Client: The target is quinol monooxygenase YgiN from Jiangella: MSEPFIFVSNHRVKEGRLEELCRLCREYADFVEANEPRAMGFRLSIDDDGPRLSHIIVQPDAAAMDEHLKMAHERIGAALELVDTTSVEVYGQPGPLLAEALRHNADMGVPVAIASERLGGFARPVAA

The starting minibinder is: SEEEEKIEKTVEEHLEEFKKIFEDAKKKVRKISGDDDLDEDDVLYIFDMRLSPYASKFGLPSSSFTYKLAKYFVKKYFGDEN

Co-folded model of the target and the binder:
Amino acid sequence: MSEPFIFVSNHRVKEGRLEELCRLCREYADFVEANEPRAMGFRLSIDDDGPRLSHIIVQPDAAAMDEHLKMAHERIGAALELVDTTSVEVYGQPGPLLAEALRHNADMGVPVAIASERLGGFARPVAA
Amino acid sequence: SEEEEKIEKTVEEHLEEFKKIFEDAKKKVRKISGDDDLDEDDVLYIFDMRLSPYASKFGLPSSSFTYKLAKYFVKKYFGDEN
């Protein structure tokens, strides 16, 4: 029985890197749309004030998230060079690759929260 | 290319240290998968992550370079078993 898996991260954009980051993020999103048909939702957004990049991924299960990490590995790394990660939040039980990446981030001082106990929720299909 | 030549030189220069890190990455993947039949992409992911703290020591100028080096290393050494 699969349960939707949600990943949220926030990042401060490094000075002078916003235009390059936006280009990389658009390419990254296009790649995921084209190559990861199991992904349920994928959003990259820049806030208006001083740029914070927010990243939200909705996957059908933890395995799809781990596969995403491998498939998009190089693109994720390139984007991460342009930002400082300020938080990571996971809703669901991370698979083994994500769990190791979360531990790595926590060791580097990034706030990481894992909320693996589901109390309830639903997702409605969008009408055709 | 000049980047590919630098990658190869860097690997040769630090070969024993990279092999130690690579064995640790394989051990980690084996532990988390519970399977001695290792997935090469899992190993690549973990190996690249474990190289990043040593970027300055090994002269790895960017995450893109590090990933390409890791990919080269895994492709060359993943099938090496005693």
């Amino acid at each position: 029985m699969s349960e939707p898996f949600i990943f949220v991260s926030n990042h401060r954009v490094k000075e002078g890197r916003l235009e390059e980051l936006c280009r990389l993020c658009r390419e990254y999103a296009d790649f995921v749309e084209a190559n990861e048909p199991r992904a349920m939702g994928f959003r990259l957004s820049i806030d208006d004030d001083g740029p914070r990049l927010s990243h939200i991924i909705v996957q059908p299960d933890a395995a799809a998230m781990d596969e995403h990490l491998k498939m998009a590995h190089e693109r994720i790394g390139a984007a991460l060079e342009l930002v400082d990660t300020t938080s990571v939040e996971v809703y669901g039980q991370p698979g083994p690759l994500l769990a190791e990446a979360l531990r790595h981030n926590a060791d580097m001082g990034v706030p990481v929260a894992i909320a693996s106990e589901r109390l309830g929720g639903f997702a409605r299909p969008v009408a055709a | 290319s000049e980047e590919e030549e630098k990658i190869e030189k860097t690997v040769e220069e630090h070969l024993e240290e990279f092999k130690k890190i690579f064995e640790d990455a394989k051990k980690k993947v084996r532990k988390i998968s519970g399977d001695d039949d290792l997935d090469e992409d899992d190993v690549l992911y973990i190996f690249d992550m474990r190289l990043s703290p040593y970027a300055s020591k090994f002269g790895l100028p960017s995450s893109s370079f590090t990933y390409k080096l890791a990919k080269y290393f895994v492709k060359k050494y993943f099938g090496d078993e005693n």

Consultant: All the structures and outcomes here come from computational predictions of the binding interface, not from measurements.

Client: What do the binder mutations Y45G and Y67K do? Tyr45, in helix 2, rests on target Leu69, His73 and Leu97, and Tyr67, in helix 3, on target His73 and Glu74.

Consultant: They are predicted to destabilize the complex severely. No reliable binding pose emerges. Removing both rings probably strips away too much packing surface, though their effects cannot be separated.

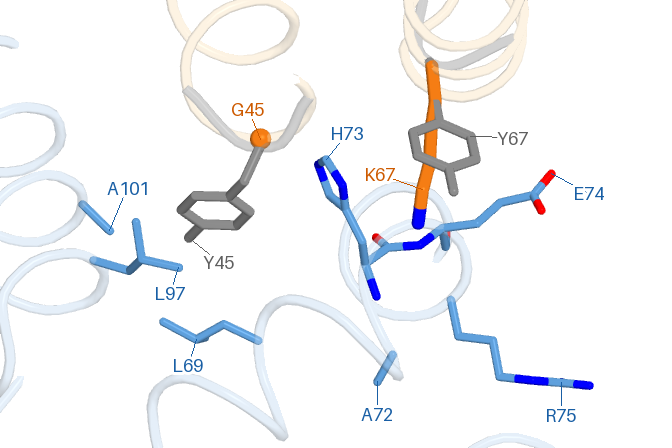
Y45G and Y67K laid onto the parent's pose, with old side chains gray, new ones orange and target residues, including Leu69, His73, Glu74 and Leu97, blue. The close-ups each come from a single predicted structure, whose polar contacts are dashed; a bond that most other predictions lack is treated as absent in the text.

Client: What about M49Q? Met49, in binder helix 2, lies against target Glu100, Ala101 and His104.

Consultant: That is a large predicted loss, and the binder can no longer be placed with confidence. Glutamine is similar in size, so its polar amide is the likely problem.

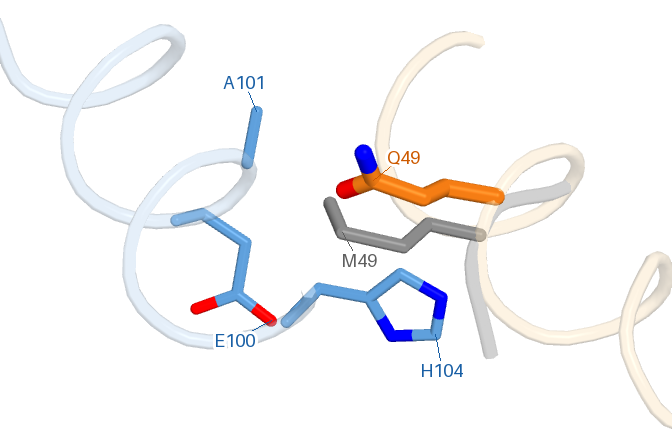
M49Q beside target Glu100, Ala101 and His104.

Client: And M49Q together with S62N, at a binder loop serine that only grazes target Glu81?

Consultant: The pair is expected to hurt. The loss is smaller than with M49Q alone, but the pose is again uncertain, so contacts cannot explain the difference.

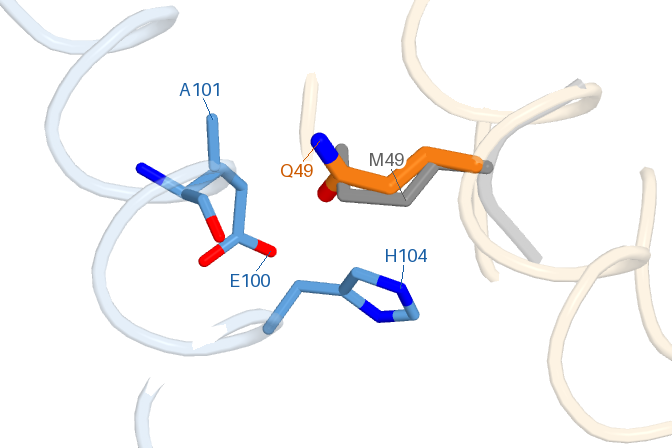
The M49Q site with target Glu100, Ala101 and His104.

Client: How do Y45F and R50Y fare? Binder Tyr45 covers target Leu69, His73 and Leu97. Arg50, in the same helix, forms a salt bridge with target Glu100 but sits near target Arg103.

Consultant: They are predicted to stabilize the complex, and this design becomes the parent for further mutations. Phe45 keeps the same partners, Tyr50 packs and hydrogen-bonds with target Glu100, and binder Met49 gains a backbone hydrogen bond to target His104. Relieving repulsion from Arg103 may help, as may a less polar ring beside the leucines, but neither mutation is tested alone.

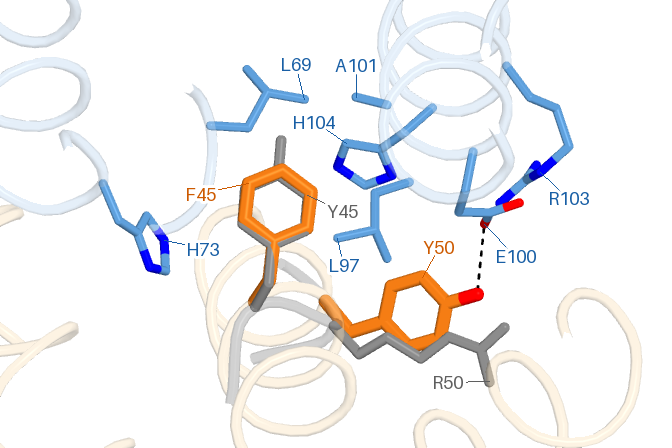
Y45F and R50Y with target Leu69, His73, Leu97, Glu100 and Arg103.

Client: What does M49L do to the binder's hold on target Glu100, Ala101 and His104?

Consultant: It is predicted to be harmless, without improving on the parent, so Met49 stays. Leucine touches the same residues but lacks the backbone hydrogen bond, suggesting that nonpolar packing matters more than that bond.

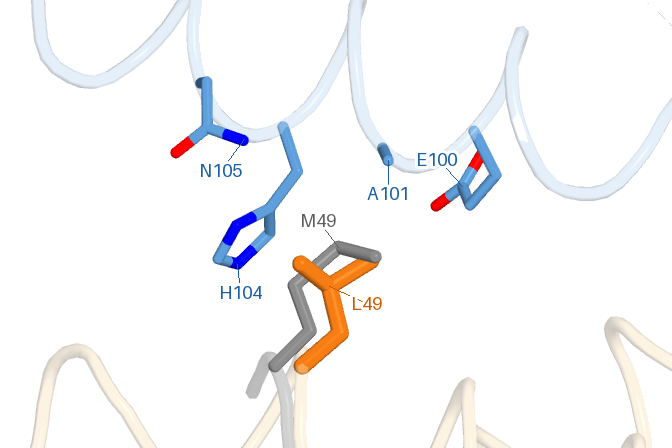
M49L near target Glu100, Ala101, His104 and Asn105.

Client: Suppose that methionine takes M49T, alongside I32K. Ile32, in binder helix 1, leans on target Pro96.

Consultant: Together they are predicted to be very harmful, leaving no dependable pose. Threonine is short and polar, and lysine brings charge to a nonpolar contact. Either could be responsible.

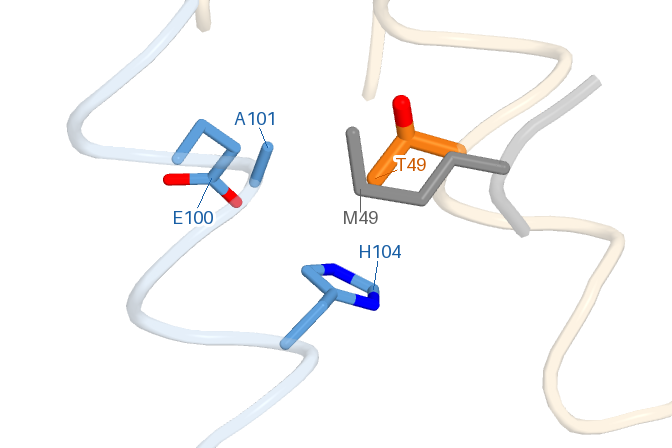
M49T beside target Glu100, Ala101 and His104.

Client: And M49Y, putting a ring at the same contact with target Glu100, Ala101 and His104?

Consultant: It is expected to hurt badly. Tyr49 still meets Ala101 and His104 but leaves Glu100, while binder Tyr50 and Ser63 each lose a hydrogen bond, to target Glu100 and Glu81 respectively. The ring seems too bulky to fit without disturbing its surroundings.

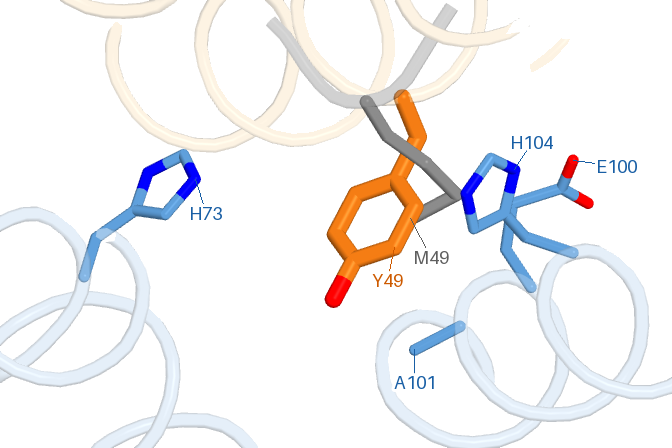
M49Y with target His73, Glu100, Ala101 and His104.

Client: What about F45I and D48S in helix 2? Binder Phe45 sits on target Leu69, His73 and Leu97, and binder Asp48 packs and hydrogen-bonds with that histidine.

Consultant: The predicted loss is large. Ile45 touches target Lys70 and His73 but neither leucine, and Ser48 keeps the hydrogen bond without the packing. Both smaller side chains probably cover the target less well.

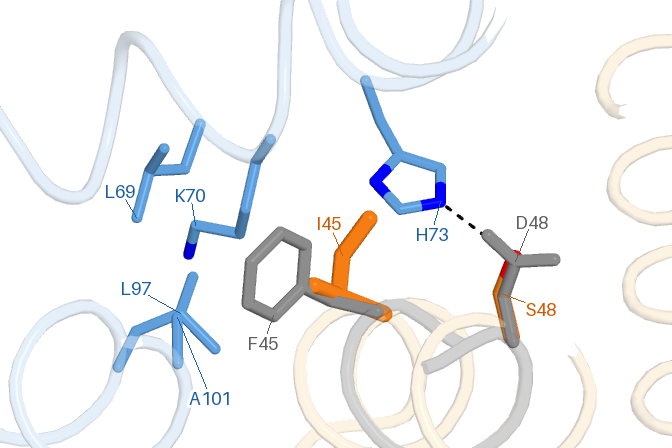
F45I and D48S near target Leu69, Lys70, His73 and Leu97.

Client: Take D39L with F45A. Binder Asp39, in a loop, just brushes target Lys70, and Phe45 has the contacts just described.

Consultant: This design is predicted to destabilize the complex greatly, and its placement is unresolved. Losing the ring is the likelier cause, since alanine has little reach, but D39L may contribute.

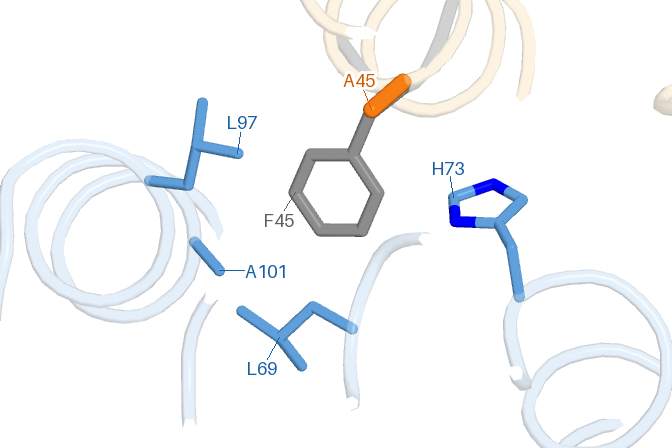
F45A with target Leu69, His73, Leu97 and Ala101.

Client: How about Y67H, where the binder's tyrosine lies against target His73 and Glu74?

Consultant: The predicted effect is neutral, and the parent keeps Tyr67. Histidine maintains both contacts, so a smaller ring appears sufficient.

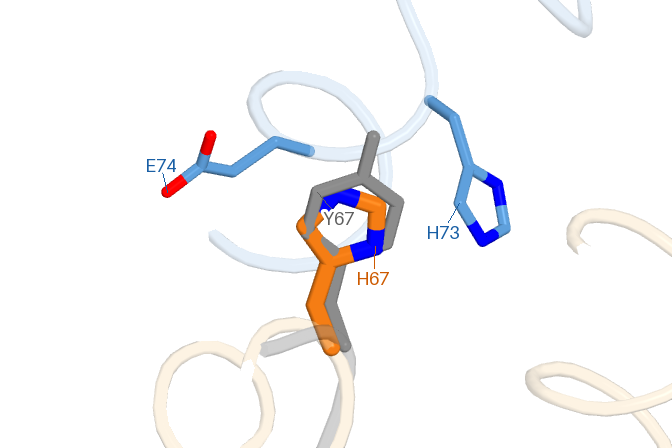
Y67H beside target His73 and Glu74.

Client: What happens with K28S and F45L? Lys28, in binder helix 1, packs against target Glu100 and forms a salt bridge with it. Phe45 spans the target's leucine patch and His73.

Consultant: They are expected to hurt a great deal. Ser28 hardly reaches Glu100, although binder Ile32 now touches it, and Leu45 retains the ring's partners. The missing salt bridge is a plausible cause, but leucine may also fit less well.

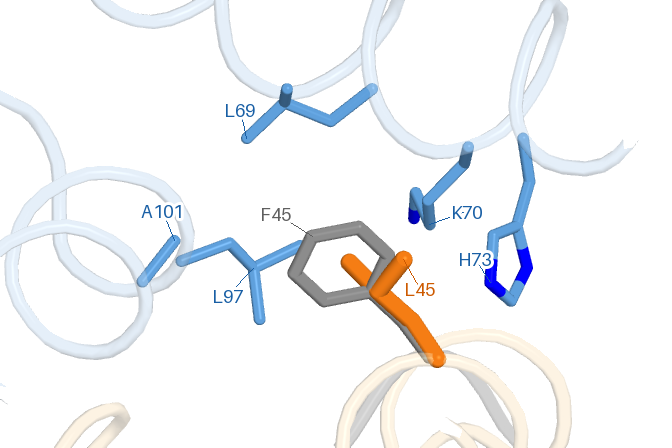
F45L near target Leu69, Lys70, His73 and Leu97.

Client: And D48H, at the binder aspartate that packs and hydrogen-bonds with target His73?

Consultant: That is a predicted gain, and it joins the parent. His48 keeps both interactions, and binder Leu44 now meets His73 too. Binder Pro53 shifts from target His104 to Met108, while binder Ser63 loses a hydrogen bond to target Glu81. Fuller packing around His73 may outweigh that cost.

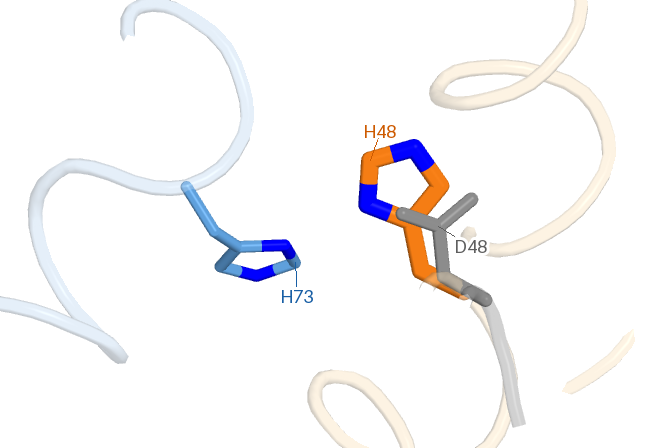
D48H beside target His73.

Client: What about K28S with Y67W? Binder Lys28 pairs with target Glu100, and binder Tyr67 rests on target His73 and Glu74.

Consultant: The combination is predicted to be very harmful. Trp67 keeps its contacts and adds a hydrogen bond to Glu74, but the salt bridge disappears and binder Leu44 leaves His73. Both designs containing K28S fare poorly, which implicates that mutation without isolating it.

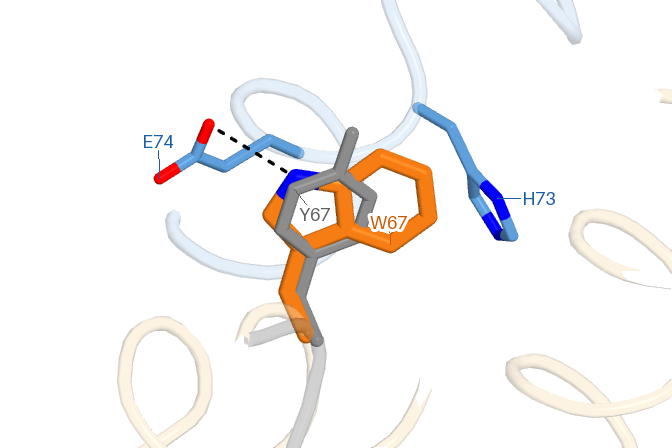
Y67W with target His73 and Glu74.

Client: How do S1D and F45Y compare with the parent? Ser1, at the binder's tip, has no lasting target contact, while Phe45 covers target Leu69, His73 and Leu97.

Consultant: They give a predicted loss. Asp1 stays out of the interface, and Tyr45 keeps those partners and adds target Lys70. The hydroxyl may suit this largely nonpolar patch less well, though an effect of S1D cannot be excluded.

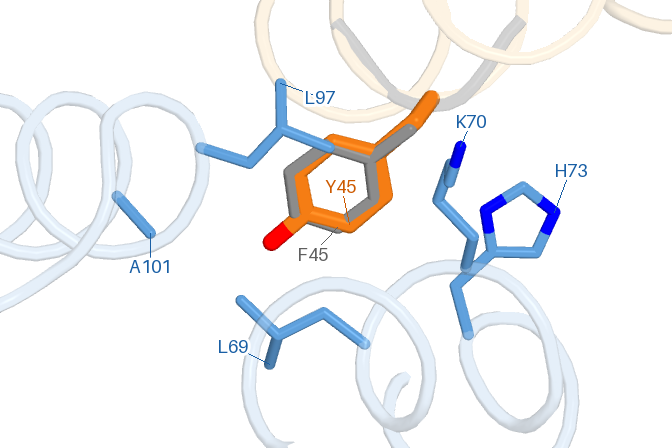
F45Y near target Leu69, Lys70, His73 and Leu97.

Client: What of K31E in helix 1 and D80E in the binder's tail? Neither original residue touches the target consistently.

Consultant: They are predicted to be helpful, and both enter the parent. Neither glutamate makes a steady target contact either, so the contacts do not explain the gain.

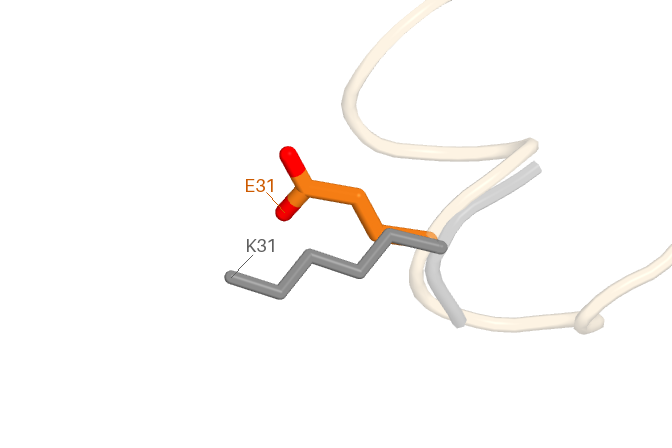
K31E, with no target residue close enough to draw.

Client: And K28R, at the binder's salt bridge to target Glu100?

Consultant: It is predicted to destabilize the complex. Arg28 preserves the bridge but brings its charge near target Arg103, and binder Tyr50 stops packing against Glu100. Repulsion between the arginines is a likely reason.

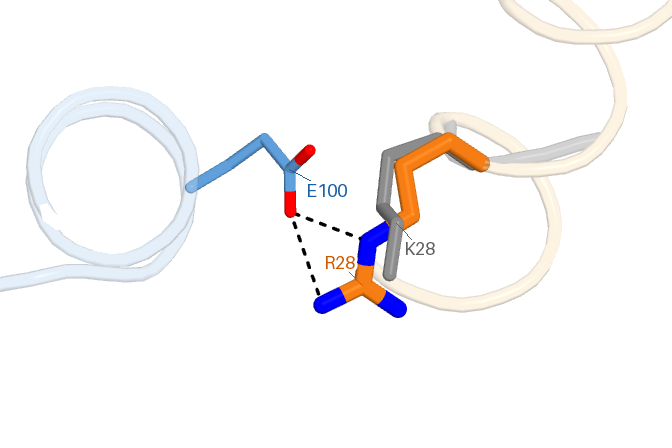
K28R beside target Glu100.

Client: What if that same K28R comes with L15F? Leu15, in binder helix 1, has no regular target partner.

Consultant: This is also expected to hurt. Phe15 makes no steady contact, and Arg28 again pairs with target Glu100 close to Arg103, consistent with the same repulsion.

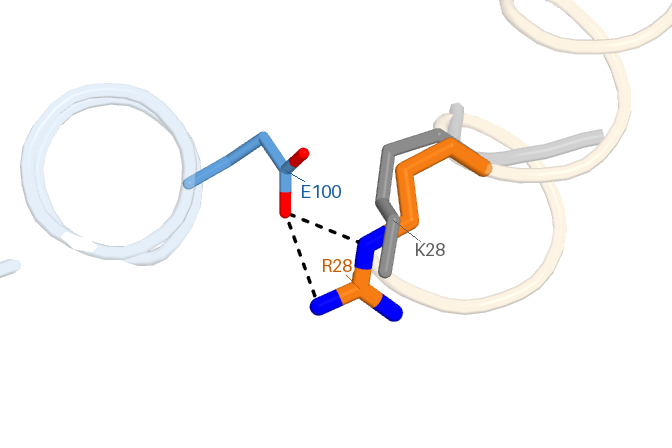
The K28R site with target Glu100.

Client: How about I32K and S63P? Binder Ile32 touches target Pro96. Ser63, in helix 3, hydrogen-bonds to the backbone of target Gly77 and Ala78, and meets target Glu81 through packing and a backbone hydrogen bond.

Consultant: The result is a large predicted loss. Lys32 still touches Pro96, but Pro63 keeps only the Glu81 packing, and binder Pro53 leaves target Met108. Proline has neither a hydroxyl nor a backbone NH, which probably explains the lost bonds, although I32K may share the blame.

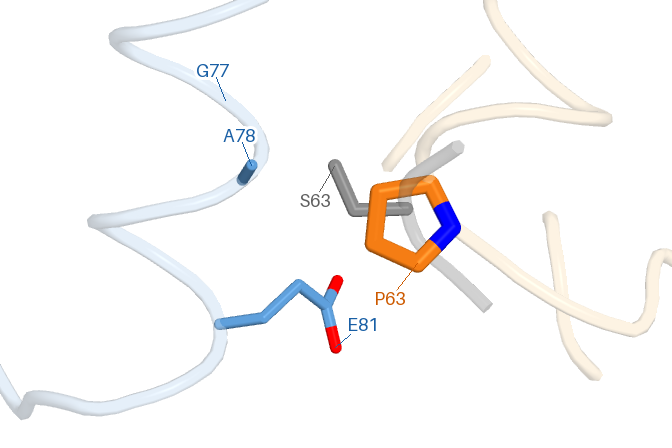
S63P with target Gly77, Ala78 and Glu81.

Client: Which design is best overall?

Consultant: The one carrying K31E, Y45F, D48H, R50Y and D80E, a large predicted gain over the start with a confidently modelled interface: SEEEEKIEKTVEEHLEEFKKIFEDAKKKVREISGDDDLDEDDVLFIFHMYLSPYASKFGLPSSSFTYKLAKYFVKKYFGEEN

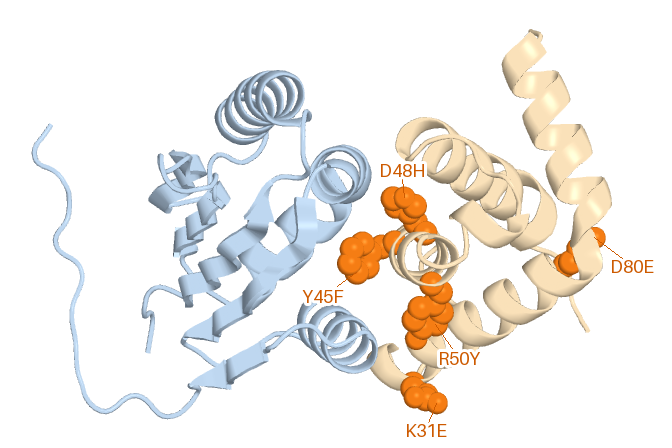
The final complex, with the target pale blue, the binder pale orange and side chains that differ from the start as orange spheres.

Client: What does this target want from a binder?

Consultant: The predictions favor an interface centered on binder helix 2. Phenylalanine at 45 suits target Leu69, His73 and Leu97, histidine at 48 suits target His73, and methionine or leucine at 49 fits against target Glu100, Ala101 and His104. Tyrosine at 50 engages Glu100 without placing positive charge by target Arg103. Binder Asp42, paired with target Lys70, and Ile46, against target Leu97 and Glu100, also make contacts but are untested.

Around that helix, they favor lysine at 28 for the salt bridge, serine at 63 for hydrogen bonding, tyrosine or histidine at 67 and probably isoleucine at 32. They argue against polar or bulky residues at 49 and arginine at 28. Less certainly, because the evidence comes from paired mutations, they also disfavor losing the ring at 45, serine at 28 and proline at 63.